# Designing a minibinder against an archaeal DUF6036 protein

The target was a DUF6036 domain-containing protein, or possibly one domain of it, from a Euryarchaeota archaeon.

Target sequence: MEEDLLNLLKLLREKRVKYAVHDGFAVGYYSEPRATRDVDLIVLAKDIPRVQKLLPEMYREGERYVLEMTPLYVEIWEASSDHDLLSLKRRKAKRVMIGEEETVVYLLSPEDLIIKKLDRFSYKDRIDIRAILDSVKVNTEYIRRWVVLRRDLMRRWKEVAEDTARIDRERREKGFL

The starting binder had 63 residues: RLYLLIFPPPPPGDYPKYEKYAKIVEKELKEVKKLPKTEEVEKMIAYLERVLKALKKKIKKEK

Structure prediction before any mutation:
């Protein structure tokens, strides 16, 4: 399981396949350790054929490519939007612990992770955005520059900001901060 | 719920953070041990035990 994941990430770096980890794995890094069954990567669309050649067992499922490392799944998504492409350029090299090994993994920046989750905005995504905001300092000016491009993103960002302010006020009133 | 745990390495000398992660892993290990003993569950138990061992080793080394 974790050895297969470590070998995959090493192979992608050795073969110079640009990737970034996003979703639950990246949230766990920036906030609190959490259990995840899925490791979600984004990769340039032009690199997918090369990845398929390196990993013949990879198969397409809907809009993603899957590697099974039972009980873990690795899901690879094509970077397609302007934000996806910029997110790959802005990816962060981070030290992580996977099992007993410390290694370097490329993650989405916390800002780009938030923007991606604002775009989907499920109940789980709202929780994840809050967890990031509670745990690390983010460049809110950069986030604002993306969210102003769409009214729905702007509304969702404002909603999350209001939730944070209310919770912080409640914590201060109860003496928890 | 049955899952890979990922964390940044704590700064040297940050024993409370290592201990916090160890408690999280211990909690997950207790929950996984309640499940029927399938091959998948046994692999998760083994993984979580390896993670916990690594964390405890770092706690001992940093003290």

The site on the target comprised the N-terminus, a helix bearing F25 and Y29, a loop from E32 to R37, residues T70 to L72, and a strand and turn from R95 to E102. The binder laid its N-terminal loop across this surface, with its two helices alongside.

All structures and binding effects described here were computed, so however plausible, they remain unmeasured predictions. Each candidate was made from, and compared with, the best design so far, called the parent. Mutations always refer to the binder.

## 1. Candidate P9V + K43M

P9V + K43M was predicted to improve binding. In the binder's loop, P9 had packed on the target's R95, V96, M97 and E102. Valine kept most of that packing and added a backbone hydrogen bond to R95, plausibly because it has the amide hydrogen that proline lacks. In helix 2, K43 had rested on the target's P71, whereas methionine only grazed T70 and P71. Neither mutation was tested alone, and both were carried forward.

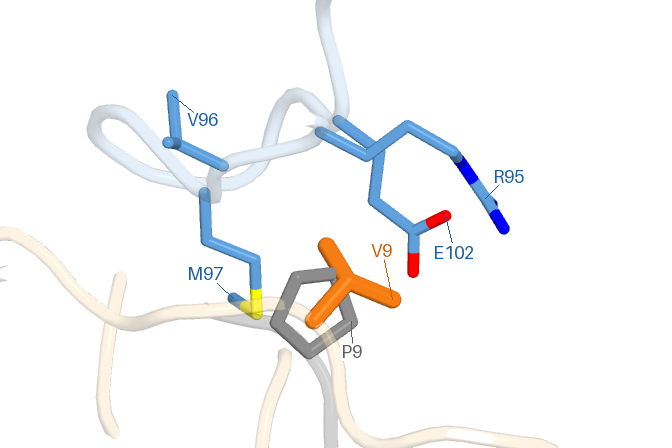
P9V beside the target's R95, V96, M97 and E102, with the old side chain gray, the new one orange and target residues blue. The close-ups each come from a single predicted structure, whose polar contacts are dashed; the discussion ignores those that don't recur across predictions.

## 2. Candidate Y21F + L55V

With Y21F + L55V, predicted affinity fell. Position 21, in helix 1, still packed on the target's P33, but the shorter valine in helix 2 hardly reached the target's M97, which leucine had covered. The binder's loop also lost packing on the target's P33, R34 and V96, suggesting a less snug fit overall. The parent stayed.

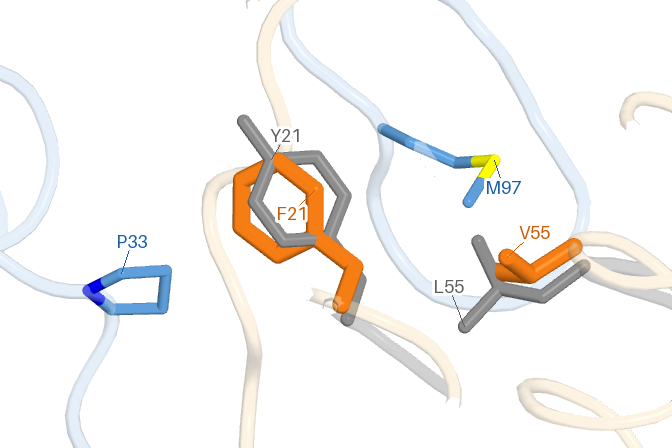
Y21F + L55V with the target's P33 and M97.

## 3. Candidate L4F

L4F left predicted affinity essentially unchanged. Phenylalanine preserved this loop position's backbone hydrogen bond to the target's T36 and its packing on L72, and also reached the target's M1, E2 and L5. The ring evidently fitted, but wider contact brought no clear benefit, and it was not adopted.

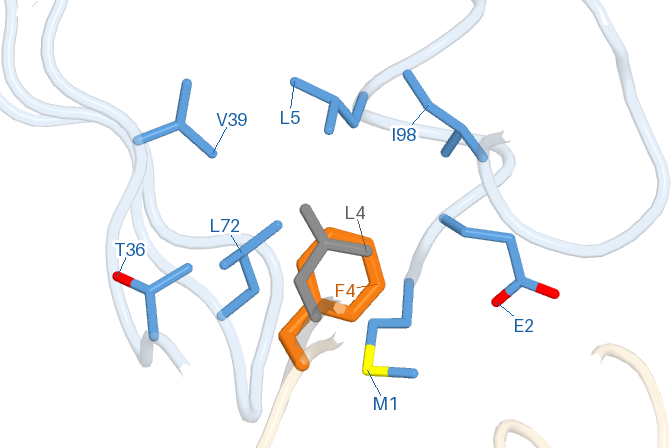
L4F among the target's M1, E2, L5, T36 and L72.

## 4. Candidate I6P

I6P was predicted to impair binding. Isoleucine had lain against the target's F25 and V96, while proline reached only F25. Losing that hydrophobic contact may have been the cost in this parent, which was retained.

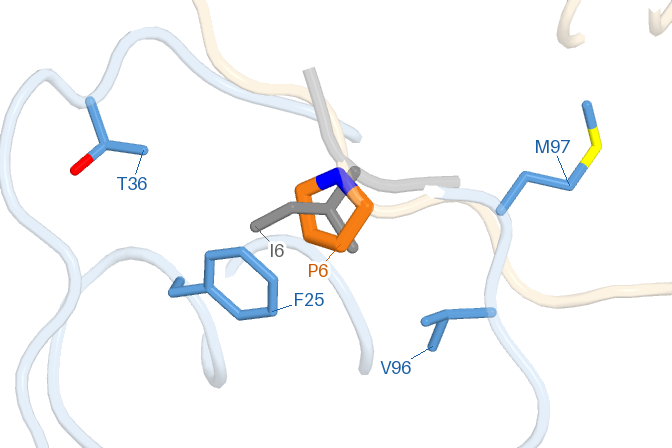
I6P near the target's F25, T36, V96 and M97.

## 5. Candidate L5Y + R50E

Predicted affinity fell sharply with L5Y + R50E. The binder's L5 had packed on the target's R34 and A35, and R50, in helix 2, had formed a salt bridge with the target's E2. The candidate could not be placed reliably, so its contacts were unknown. Charge repulsion from E2 or crowding by tyrosine could have been responsible. Both mutations were discarded.

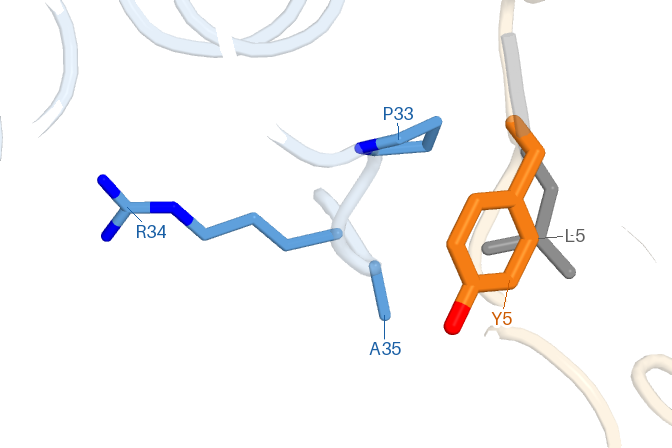
L5Y beside the target's P33, R34 and A35.

## 6. Candidate L2W

L2W made no appreciable difference to predicted binding. Leucine, near the start of the loop, had only brushed the target's A35 to R37 and P71, and tryptophan found no lasting contact. There was apparently little to lose here, and the parent stood.

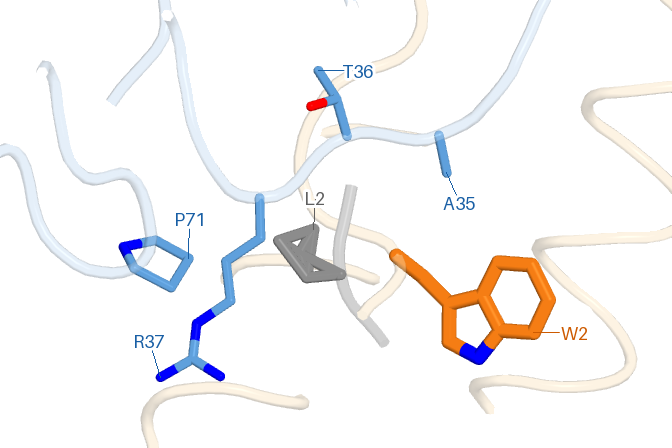
L2W near the target's A35, T36, R37 and P71.

## 7. Candidate L4I

Predicted affinity rose with L4I. Isoleucine kept the backbone bond to the target's T36 and the contact with L72, while adding packing on E2, F25 and T36. Elsewhere, the binder's I6 reached the target's Y29 and its Y18 hydrogen-bonded to E102, although its Y21 left P33. As leucine and isoleucine are isomers, and the larger phenylalanine had not helped, shape probably mattered more than size. This became the parent.

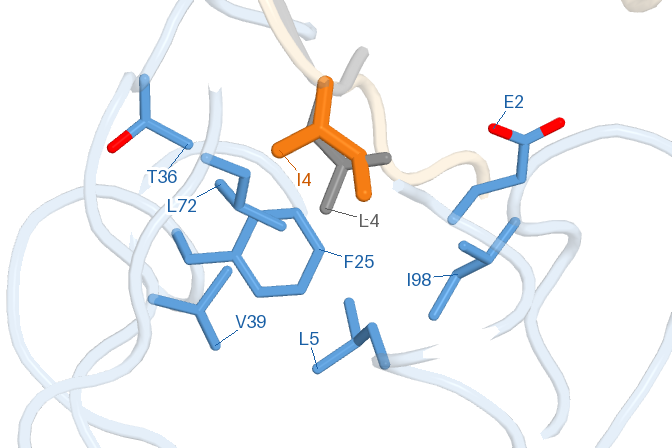
L4I among the target's E2, F25, T36, V39, L72 and I98.

## 8. Candidate Y3G + L5I

Y3G + L5I was predicted to improve binding. Glycine gave up most of tyrosine's packing on the target's T36, R37 and P71, while isoleucine added A35 to leucine's contacts with P33 and R34. The binder's I6 and M44 gained the target's I98 and M1, respectively, but the recent contacts with E2, Y29 and E102 from binder positions 4, 6 and 18 disappeared. The loop may have settled differently, though neither mutation could be credited alone. Both were kept.

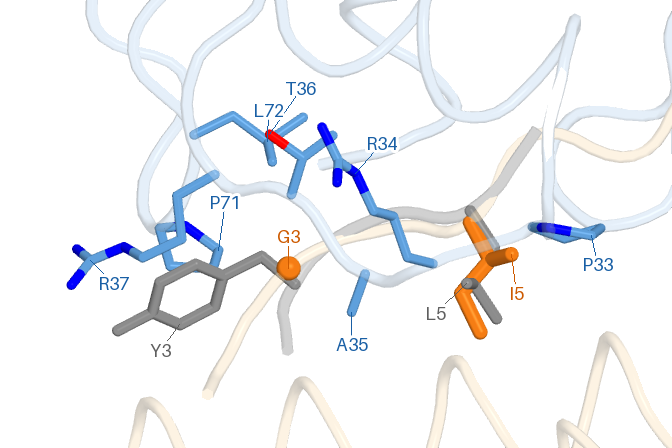
Y3G + L5I along the target's P33 to R37, P71 and L72.

## 9. Candidate R1G + I6P + M44Q

For R1G + I6P + M44Q, predicted affinity rose. Position 1 only skimmed the target's A35 before and after. Proline kept F25 and exchanged V96 and I98 for G28, while glutamine in helix 2 largely gave up methionine's contact with the target's M1. The binder's L2, I4 and V9 gained packing on the target's R37, E2 and M97, respectively.

All three mutations were carried forward. Since I6P alone had been unfavorable, either the altered loop now accommodated proline or the other mutations outweighed its cost.

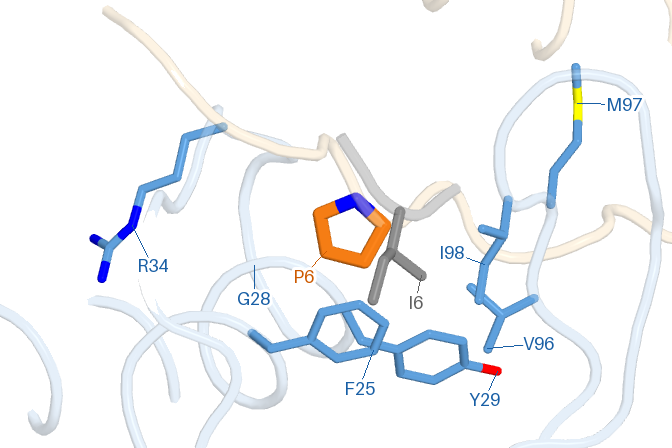
I6P near the target's F25, G28, V96 and I98.

## 10. Candidate Y47F + L55F

Y47F + L55F was predicted to impair binding. Both positions lay in helix 2. F47 retained tyrosine's packing on the target's M1 and E2 and added G99, and F55 met M97 as leucine had. These contacts did not explain the decline, and the parent was unchanged.

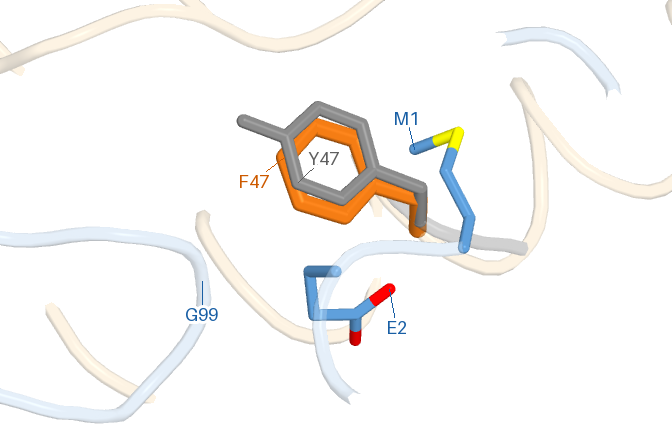
Y47F beside the target's M1, E2 and G99.

## 11. Candidate P8W + V51S + K58H

P8W + V51S + K58H caused a large fall in predicted affinity. Tryptophan kept proline's packing on the target's Y29 and added a hydrogen bond to it, and serine still touched G99. Histidine replaced lysine's salt bridge to the target's E102 with a hydrogen bond and lost M97. Other contacts with the target's E2, G28 and T70 vanished. Losing the charge pair or proline's rigidity may have contributed. None was kept.

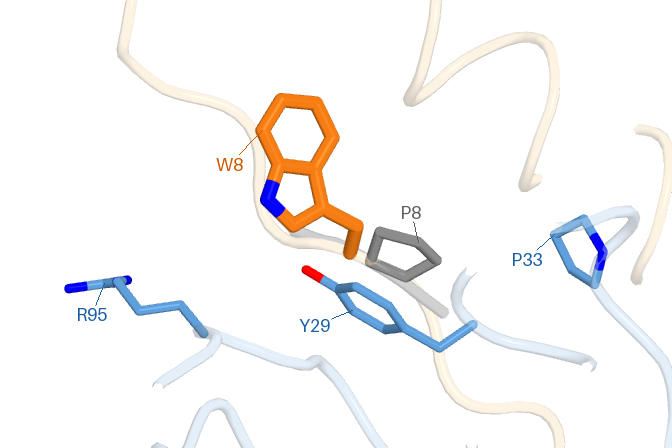
P8W near the target's Y29, P33 and R95.

## 12. Candidate I4Y + R50N + A54N

I4Y + R50N + A54N was predicted to impair binding severely. In the parent, I4 had nestled among the target's E2, F25, L72 and I98, R50 had paired with E2, and both R50 and A54 had packed on E100. No dependable arrangement emerged for the candidate, which was dropped. Since phenylalanine had been tolerated at position 4, bulk alone was an unconvincing explanation; a buried hydroxyl or the missing salt bridge were other possibilities.

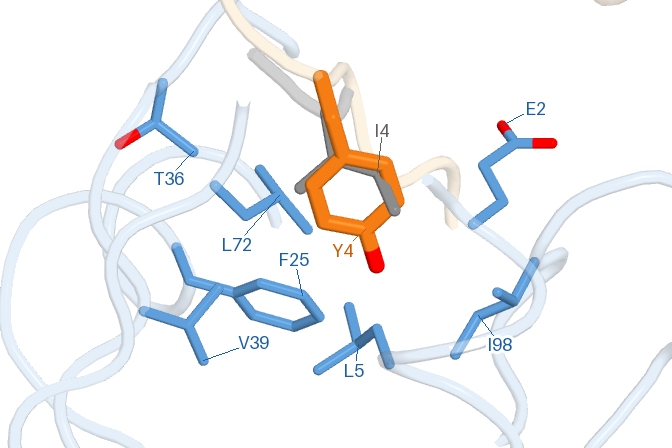
I4Y among the target's E2, F25, T36, L72 and I98.

## 13. Candidate Y47F + K57R

With Y47F + K57R, predicted affinity dropped steeply. In helix 2, arginine formed a salt bridge to the target's E100, where lysine had lacked a stable partner, but F47 kept only E2 and lost M1. The binder's Y21 regained the target's P33, while L2, I4 and E40 lost R37, E2 and T70, respectively. Both candidates containing Y47F had fared worse, hinting that the hydroxyl mattered, though it was never removed alone. The parent remained.

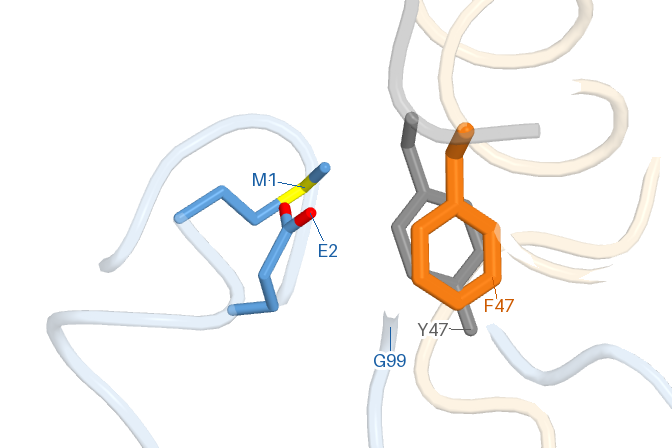
Y47F with the target's M1, E2 and G99.

## 14. Candidate Y15A + K30A

Predicted binding stayed about level with Y15A + K30A. Neither helix 1 position made consistent contact with the target before or after, which probably explained the tolerance. The mutations were not retained.

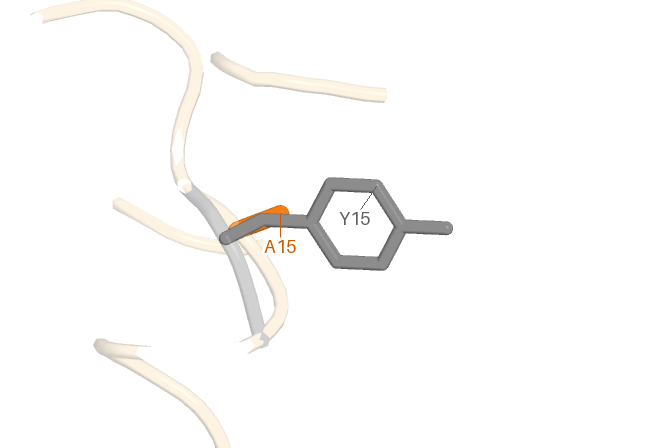
Y15A, with no target residue close enough to be drawn.

## 15. Candidate I5L + V51I + L55F

I5L + V51I + L55F was predicted to impair binding greatly. Leucine at binder position 5 held the target's R34 and A35 but lost P33. I51 and F55 still met G99 and M97, while the binder's M43 and A54 lost T70 and E100. The larger side chains may have shifted helix 2, although the reversal in the loop could also have mattered. The candidate was set aside.

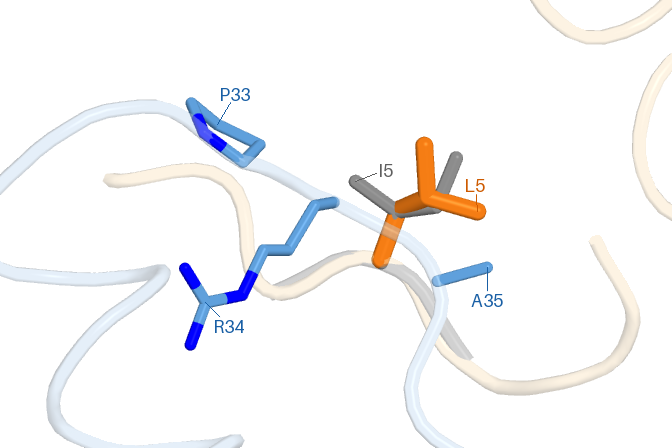
I5L beside the target's P33, R34 and A35.

## 16. Candidate I4E + E40F

Predicted affinity fell heavily for I4E + E40F, and no trustworthy complex was obtained. Glutamate would have put a negative charge into the largely hydrophobic pocket occupied by I4, close to the target's E2. In helix 2, E40 had packed on the target's T70 and P71 and formed a salt bridge with R37, which phenylalanine could not make. Either change might have sufficed, and neither was kept.

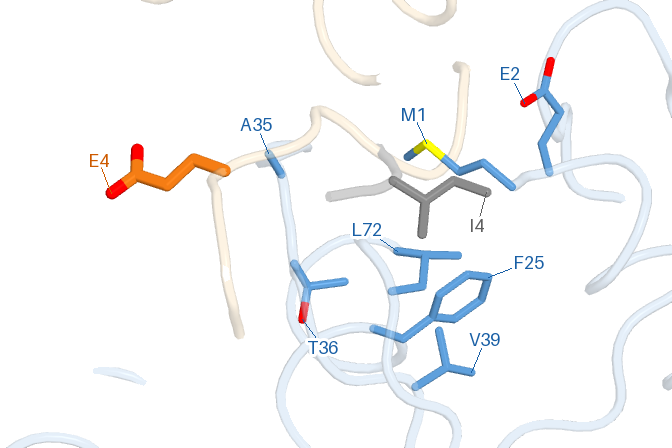
I4E laid onto the parent's pose, among the target's E2, F25, T36, V39 and L72.

## What the predictions favored

Candidate 9 was the best overall. It carried R1G + Y3G + L4I + L5I + I6P + P9V + K43M + M44Q, had a confidently modelled interface, and was predicted to bind far better than the starting design.

Final sequence: GLGIIPFPVPPPGDYPKYEKYAKIVEKELKEVKKLPKTEEVEMQIAYLERVLKALKKKIKKEK

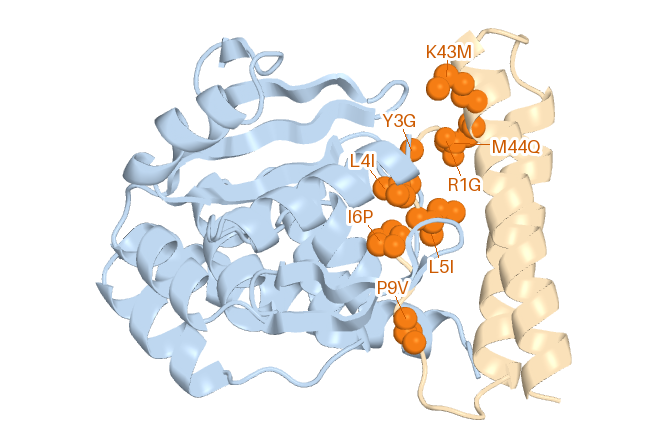
The final complex, with the target pale blue, the binder pale orange and side chains that differ from the start as orange spheres.

The predictions favored a hydrophobic binder loop secured by backbone hydrogen bonds from positions 4, 7 and 9 to the target's T36, M97 and R95. The clearest preference was for isoleucine at position 4, against the target's F25, L72 and I98. Isoleucine at 5 and valine at 9 appeared in favorable combinations, F7 and P8 covered the target's P33 and Y29, and proline at 6 was accepted only in company with other changes.

In the helices, the favored design paired the binder's K20, E40, R50 and K58 with the target's E32, R37, E2 and E102. It kept tyrosine at 47 against the target's M1 and E2, and modest aliphatic side chains at 51, 54 and 55 against G99, E100 and M97.

Although these changes were tested only in combination, the predictions argued against polar or charged residues at position 4, breaking the salt bridges of helix 2, removing the Y47 hydroxyl, and resizing V51 or L55.